Fitting a nanobody to a DUF4829 domain-containing protein

The surface this nanobody covers combines a helical face, short stretches of strand and the loops beside them, with both nonpolar and charged side chains. It belongs to a DUF4829 domain-containing protein from Oscillospiraceae. All structures and binding effects here are model predictions, not experimental findings.

Target sequence: MKRLLPFLFALLFLLPGCNPTPKTPEELVAPAMEAYGWFVTGGLHYQAEEVWVEGDSSPWHQVDDSRFPDYQSFCRYLTGIFPQEMVDGTLLAGGNYRELDGKLYTRGNIREKNRFIGGADYALVSETDSRREIMATAYFVKGAQEYLFVQEKVDGKWLFTQFPYFY

Starting nanobody: QVQLVEYGGGSVQAGGYLRLSCVASGSISGFFAMGWYRQAPGKERELVASILSDGDTVYADSVKGRFTISRDNAKNTVYLQMNSLKPEDTAVYYCAAVGGGIFGLAYWGQGTQVTVSS

Co-folded model of the target and the binder:
């Protein structure tokens, strides 16, 4: 079993004609979709233990995700996906996540009223060295709708400067 | 990643019926929605029916009263019972598992052909 894993990785890097296969449009948007989901539907594991902060009417739970051993690592992860102003003003401003003693905490009861639903196809419709435009075609019962995502390279990071779910 | 495989496509005469199955390689209970989509040659893919994680269902107007979506979480399977089939139902039918949000990232099956002759 262990020998199979190294073989699979080697095969991926030996594809003819290029370095590792370019990411699909779905692979480009997936980290942003997962991160957005933490703020609107939950999905980060957290400890059952309740932590009460003086003056609060509900408890906090420490997030239990190996990617985020502390609050700063969570913020760095988010600012690797979205510009700082979106992280601060749109995601963190909702108050469902906070720092306590350097650790990441959540209210635990994150739920958005659901207005879903269509599955979507994604297509890379424009790409330069510093900008990608990704069109999602979402299939609703009343017809297809298009939504534009824009990534821009800022200080070596590909950030979503337009993300349709914001506002 | 989940892989989805559709079964049950085929050819039938108008007025006939088919039952499609979509078998997932892993648990489907964690997806926000499971759905059936279809695409006829030269046309856009369209949502046919969707079943949400809470059991609510949504149908395209063109299939209401004729098609029924259902799921069996224990078998990781989604079904589409298609009754009173019409030639305009002819298409490749795709199963999809969809994450949350206003619209979601979908994991698509390979598709199964349904052909309805006059």
């Amino acid at each position: 079993m262990k020998r199979l894993l190294p073989f699979l990785f080697a095969l991926l890097f030996l594809l003819p004609g290029c370095n590792p296969t370019p990411k699909t449009p779905e692979e480009l948007v997936a980290p942003a979709m997962e991160a957005y989901g933490w703020f609107v539907t939950g999905g980060l594991h957290y400890q059952a233990e309740e932590v009460w902060v003086e003056g609060d009417s509900s408890p906090w739970h420490q997030v239990d995700d190996s990617r985020f051993p502390d609050y700063q690592s969570f913020c760095r992860y988010l600012t690797g996906i979205f510009p700082q102003e979106m992280v601060d003003g749109t995601l963190l401003a909702g108050g469902n996540y906070r720092e306590l003693d350097g650790k990441l905490y959540t209210r635990g009861n994150i739920r958005e009223k659901n207005r879903f639903i269509g599955g979507a196809d994604y297509a890379l419709v424009s790409e330069t060295d510093s900008r990608r435009e990704i069109m999602a075609t979402a299939y609703f019962v009343k017809g297809a709708q298009e939504y534009l995502f824009v990534q821009e390279k800022v200080d070596g990071k590909w950030l979503f400067t337009q993300f349709p779910y914001f506002y | 990643q989940v892989q989805l495989v559709e079964y049950g496509g085929g050819s039938v005469q108008a007025g006939g019926y088919l039952r499609l199955s979509c078998v997932a390689s892993g648990s489907i209970s964690g997806f926000f929605a499971m759905g059936w989509y279809r695409q006829a040659p030269g046309k856009e893919r369209e949502l046919v029916a969707s079943i949400l994680s809470d059991g609510d269902t949504v149908y395209a107007d063109s299939v209401k009263g004729r098609f029924t979506i259902s799921r069996d979480n224990a078998k990781n399977t989604v079904y589409l019972q298609m009754n009173s089939l019409k030639p305009e139902d002819t298409a490749v039918y795709y199963c999809a598992a969809v994450g949350g949000g206003i619209f979601g990232l979908a994991y698509w099956g390979q598709g199964t052909q349904v052909t309805v002759s006059s």

Numbering is sequential along each chain and follows no antibody scheme. Each trial changes the incumbent, the best nanobody so far, in its binding loops, CDR1 to CDR3.

Trial 1 makes A33S in CDR1, with V98I and G100F in CDR3. The starting design has no reliable placement on the target, so the old residues have no assignable contacts. Predicted binding is reduced. The variant cannot be placed either, leaving the cause unclear.

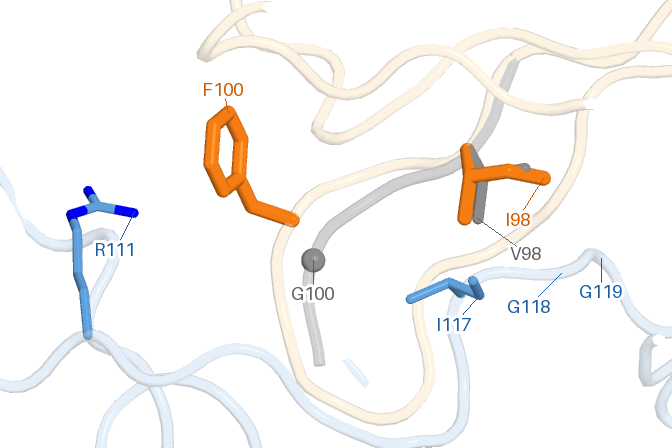
G100F and V98I with target R111 and I117 to G119, showing old side chains in gray, new ones in orange and target residues in blue. Each close-up shows one of several predicted models, with close polar atoms joined by dashes; the text counts only contacts that most of the models share.

Trial 2 returns to the start for Y59L in CDR2 and I102L and L105Y in CDR3, all at positions without known partners. The result is a poorer predicted binder. Its position remains uncertain, so contacts offer no explanation.

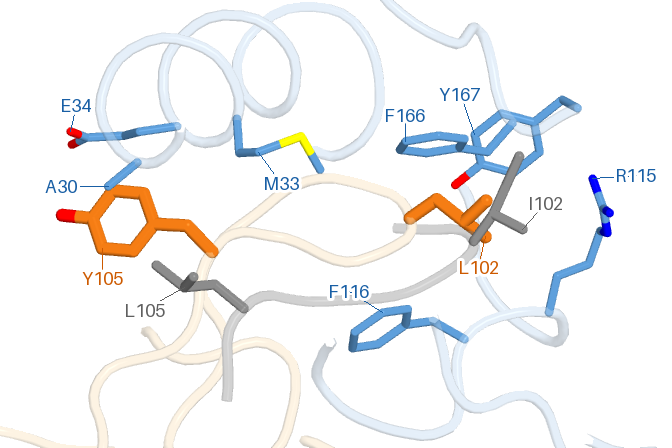
L105Y and I102L with target A30, M33, E34 and F116.

Trial 3 rewrites a stretch of the still unplaced CDR3 with F103W, G104Y and L105P. The calculation disfavors it. Added aromatic bulk and a stiffer backbone yield no clear binding mode, and the start remains the incumbent.

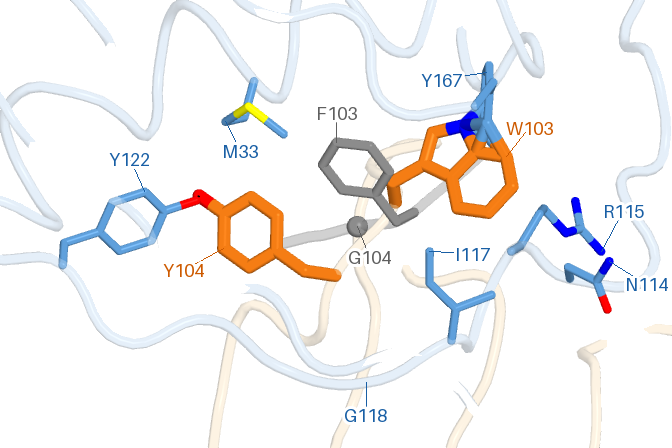
F103W and G104Y with target M33, I117 and Y122.

Trial 4 combines S50I in CDR2 with V98I and G101P in CDR3, again with no earlier contacts to go on. Predicted binding is greatly improved, and this design becomes the incumbent.

The nanobody now has a defined position. Its I50 rests against target I117, I98 lies over target G118 and G119, and the P101 backbone hydrogen-bonds to target N114. Glycines leave the target's backbone exposed, which plausibly lets branched nonpolar side chains sit close, while proline may steady CDR3. No single change can take the credit.

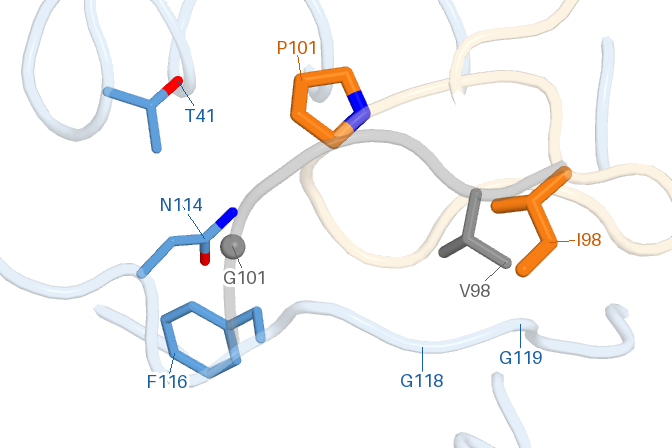
V98I and G101P with target N114, G118 and G119.

Trial 5 tries I50H, I102V and G104F. In the incumbent, I50 touches target I117, I102 nestles among target M33, Y36, T41 and F116, and G104 shares a backbone hydrogen bond with target A120. Predicted affinity is much lower, and the placement becomes unreliable. A more polar histidine and a shorter valine may weaken nonpolar packing, or the new ring may crowd the paired backbones.

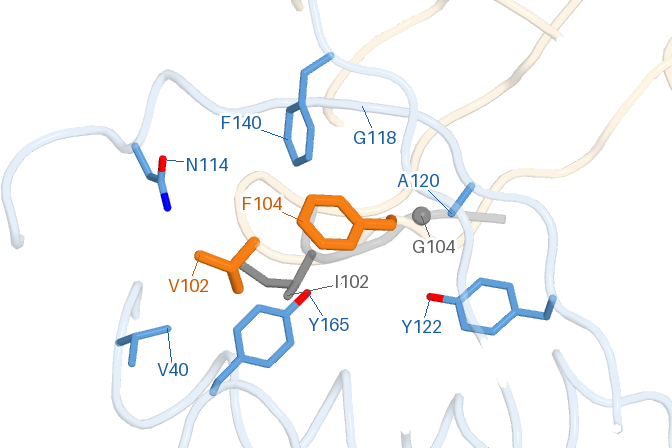
I102V and G104F with target V40, A120 and Y122.

Trial 6 makes I98V, F103V and G104Q in CDR3. Beforehand, I98 covers target G118 and G119, and G104 pairs with target A120. F103 sits among target M33, F116, A138, F140, Y147, F149 and P164, its backbone bonded to target Y122. The variant is a far better predicted binder and takes over as incumbent.

The nanobody shifts. V98 touches target G119, V103 meets target A30 and Y122, and the backbone bonds at 103 and 104 survive. Binder L47, I50 and V58 gain contacts with target Y139, G118 and V141, respectively. Meanwhile P101 loses its bond to target N114, and I102 leaves target Y36 and F116. Giving up a well-surrounded ring may let the framework and CDR2 settle more closely, though the changes are not tested separately.

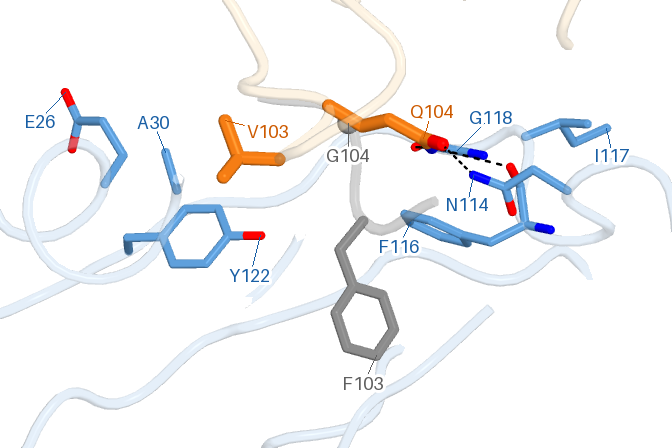
F103V and G104Q with target E26, A30 and Y122.

Trial 7 brings I50S, L105F and A106E. Here I50 contacts target G118, L105 leans on E26 in the target's helix, and A106, also in CDR3, pairs with the backbone of target A120. The set is computed to be highly unfavorable, and no dependable complex emerges. Serine probably gives up packing, and glutamate may be repelled by the nearby target D121.

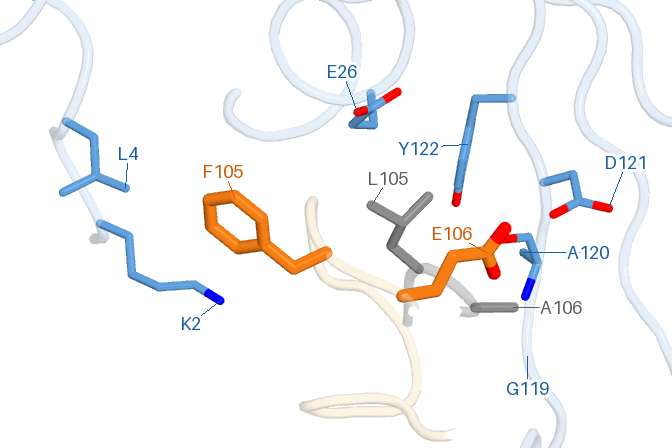
A106E and L105F with target E26, A120 and D121.

Trial 8 introduces F32Y in CDR1, along with P101S and V103R. Of the old residues, only V103 has steady partners, target A30 and Y122. Predicted binding is sharply reduced.

In a shifted complex, R103 lies against target F116 and bonds to the backbone of target A120. Y32 only grazes target F116 and I117, and S101 finds no lasting partner. Binder L47 loses target Y139 and F140, while V58 loses target V141. A long, charged arginine may fit the valine's site poorly and displace the rest of the interface.

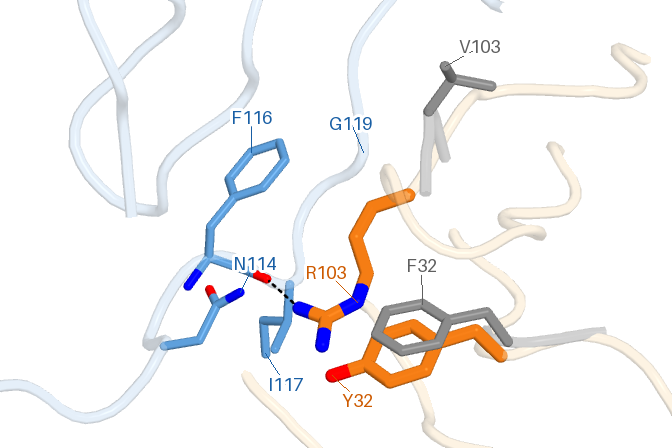
V103R and F32Y with target N114, F116 and I117.

Trial 9 joins L52F in CDR2 to I102T and L105V. L52 has no regular contact, whereas I102 covers A30, M33 and E34 on the target's helix and L105 touches target E26. This is a much poorer predicted binder, with no trustworthy placement. Shortening both helix-facing residues, and making one polar, could erode their packing.

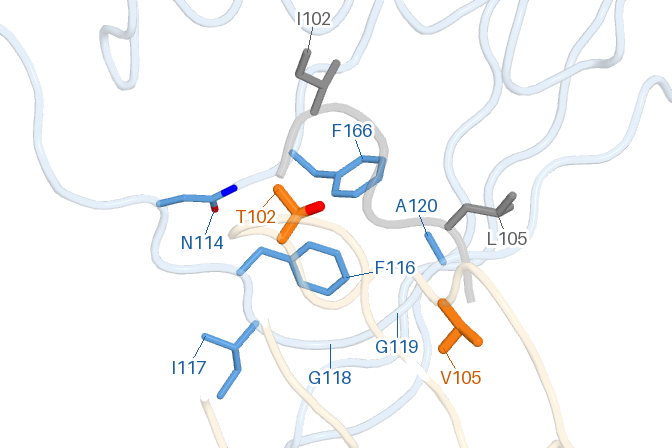
I102T and L105V with target F116, I117 and A120.

Trial 10 makes I50S and V58I in CDR2, plus Q104P. The old residues meet target G118, V141 and the A120 backbone, respectively. The calculation strongly disfavors the variant and cannot settle on its position. Lost nonpolar contact at 50 is a candidate cause, as in trial 7.

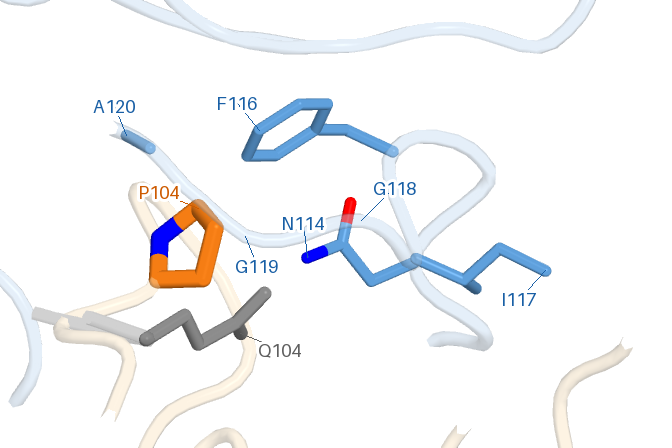
Q104P with target N114 and F116 to A120.

Trial 11 tests F32N, I50S and V103F. F32 has no steady partner, I50 lies on target G118, and V103 contacts target A30 and Y122. Predicted affinity is far lower, and the interface is unresolved. Phenylalanine at 103 is compatible with a defined complex in trial 4, so its effect may depend on other residues, including isoleucine at 50.

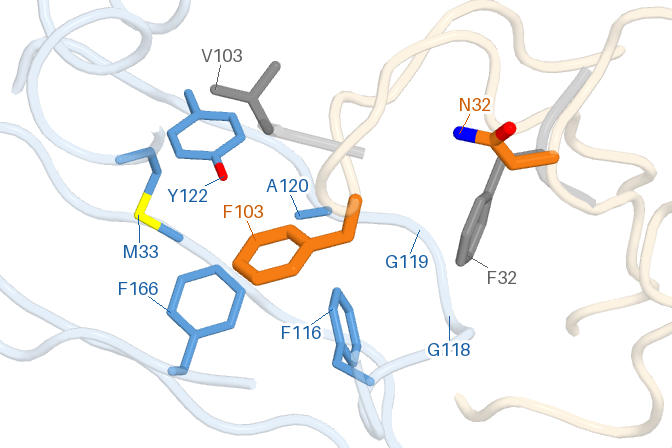
V103F and F32N with target M33, F116 and Y122.

Trial 12 combines G30S in CDR1 with P101G and Q104P. Binder G30 and P101 make no persistent contact, while Q104 pairs with target A120. Predicted binding is reduced.

S30 and G101 remain unengaged. P104 keeps the backbone bond, presumably through its carbonyl since proline lacks an amide hydrogen, and touches target F116 and Y167. Binder L105 gains target Y122, and A106 adds packing against target A120 and Y139. However, framework R45 and L47 lose target Y139, and L47 also loses target F140. The extra loop contacts seem not to repay those framework losses.

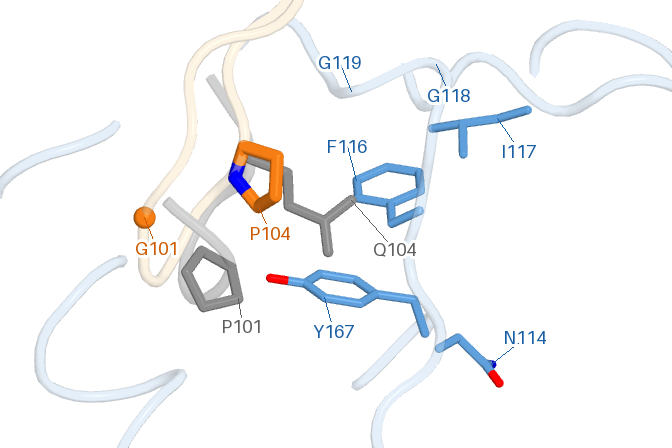
Q104P and P101G with target N114, F116 and Y167.

Trial 13 applies I102T, L105G and A106V. I102 and L105 lie against the target's helix, and A106 bonds to target A120. These changes are computed to be very unfavorable, with no credible docking. Threonine and glycine remove nonpolar surface that probably helps seat CDR3 on the helix.

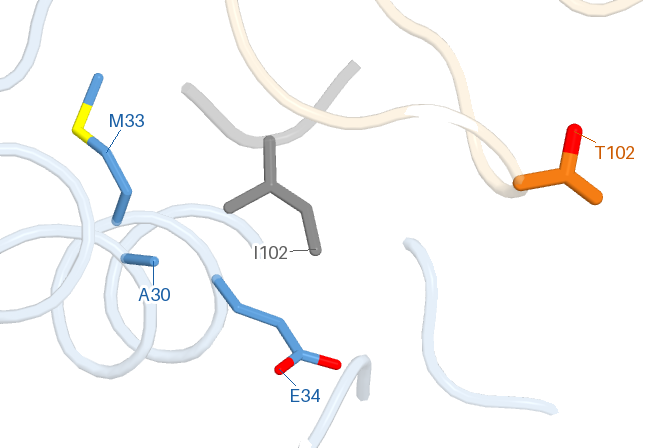
I102T with target A30, M33 and E34.

Trial 14 makes V58I, V103F and Q104P. V58 touches target V141, V103 meets target A30 and Y122, and Q104 pairs with target A120. Predicted binding is greatly reduced. The nanobody cannot be placed reliably despite keeping I50, so that residue alone is not enough. A bulky ring beside a rigid proline may distort CDR3.

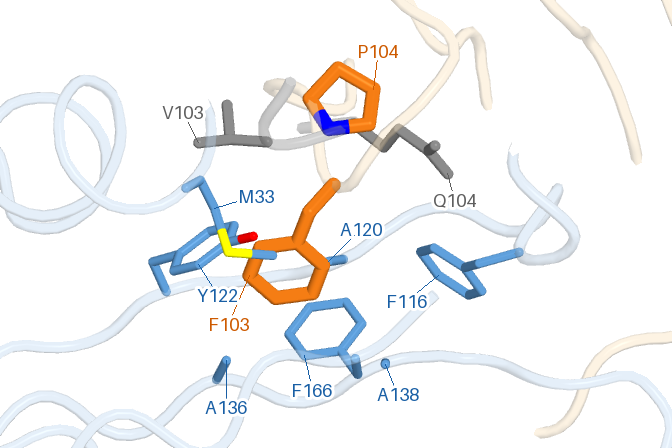
V103F and Q104P with target M33, A120 and Y122.

Trial 15 tries V58F, G100Q and V103I. V58 rests on target V141 and V103 on target A30 and Y122, while G100 has no consistent partner. Predicted affinity is much lower. F58 now contacts target F116, Q100 stays unengaged, and I103 merely brushes target A120, Y122 and Y167. Enlarging both valines may spoil a close fit.

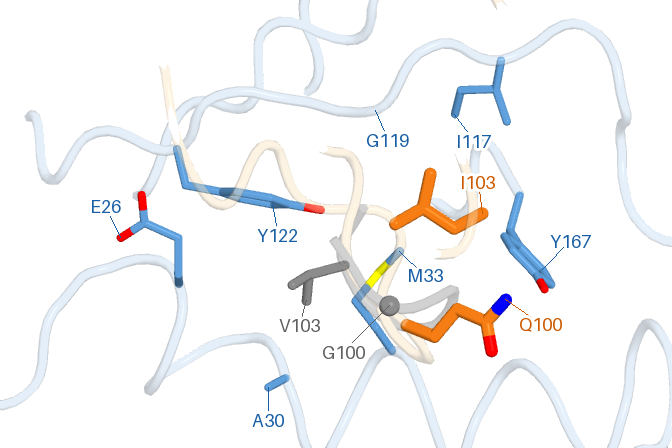
V103I and G100Q with target A30, Y122 and Y167.

The best design overall comes from trial 6 and is a far better predicted binder than the start, with a confidently modelled interface. It carries S50I, G101P, F103V and G104Q, with position 98 back at its original valine.

Final nanobody: QVQLVEYGGGSVQAGGYLRLSCVASGSISGFFAMGWYRQAPGKERELVAIILSDGDTVYADSVKGRFTISRDNAKNTVYLQMNSLKPEDTAVYYCAAVGGPIVQLAYWGQGTQVTVSS

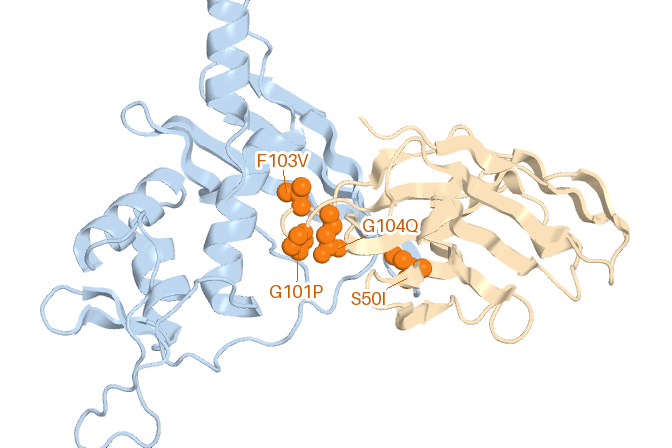
The whole final complex, with the target in pale blue, the binder in pale orange and side chains that differ from the start as orange spheres.

Against this target, the predictions favor a CDR3 that combines aliphatic packing with backbone hydrogen bonds. Binder I102, V103 and L105 cover the target's helix at E26, A30, M33 and E34. The backbones of Q104 and A106 pair with target A120, and that of V103 bonds to target Y122. The contacts do not explain what the glutamine side chain adds.

They also favor branched nonpolar residues on the target's loops: I50 on G118, V98 on G119 and V58 on V141. The framework completes the interface. Its Y37, R45, L47 and W108 gather around target Y139, W108 hydrogen-bonds to target D121, and D61 forms a salt bridge with target K142.

Because the changes come in groups, the cautions are inferences. The predictions favor avoiding polar residues at binder positions 50 and 102, side chains larger than valine at 58 and 103, proline or aromatics at 104, replacements for L105 and A106, and new loop contacts that cost the framework its place on target Y139.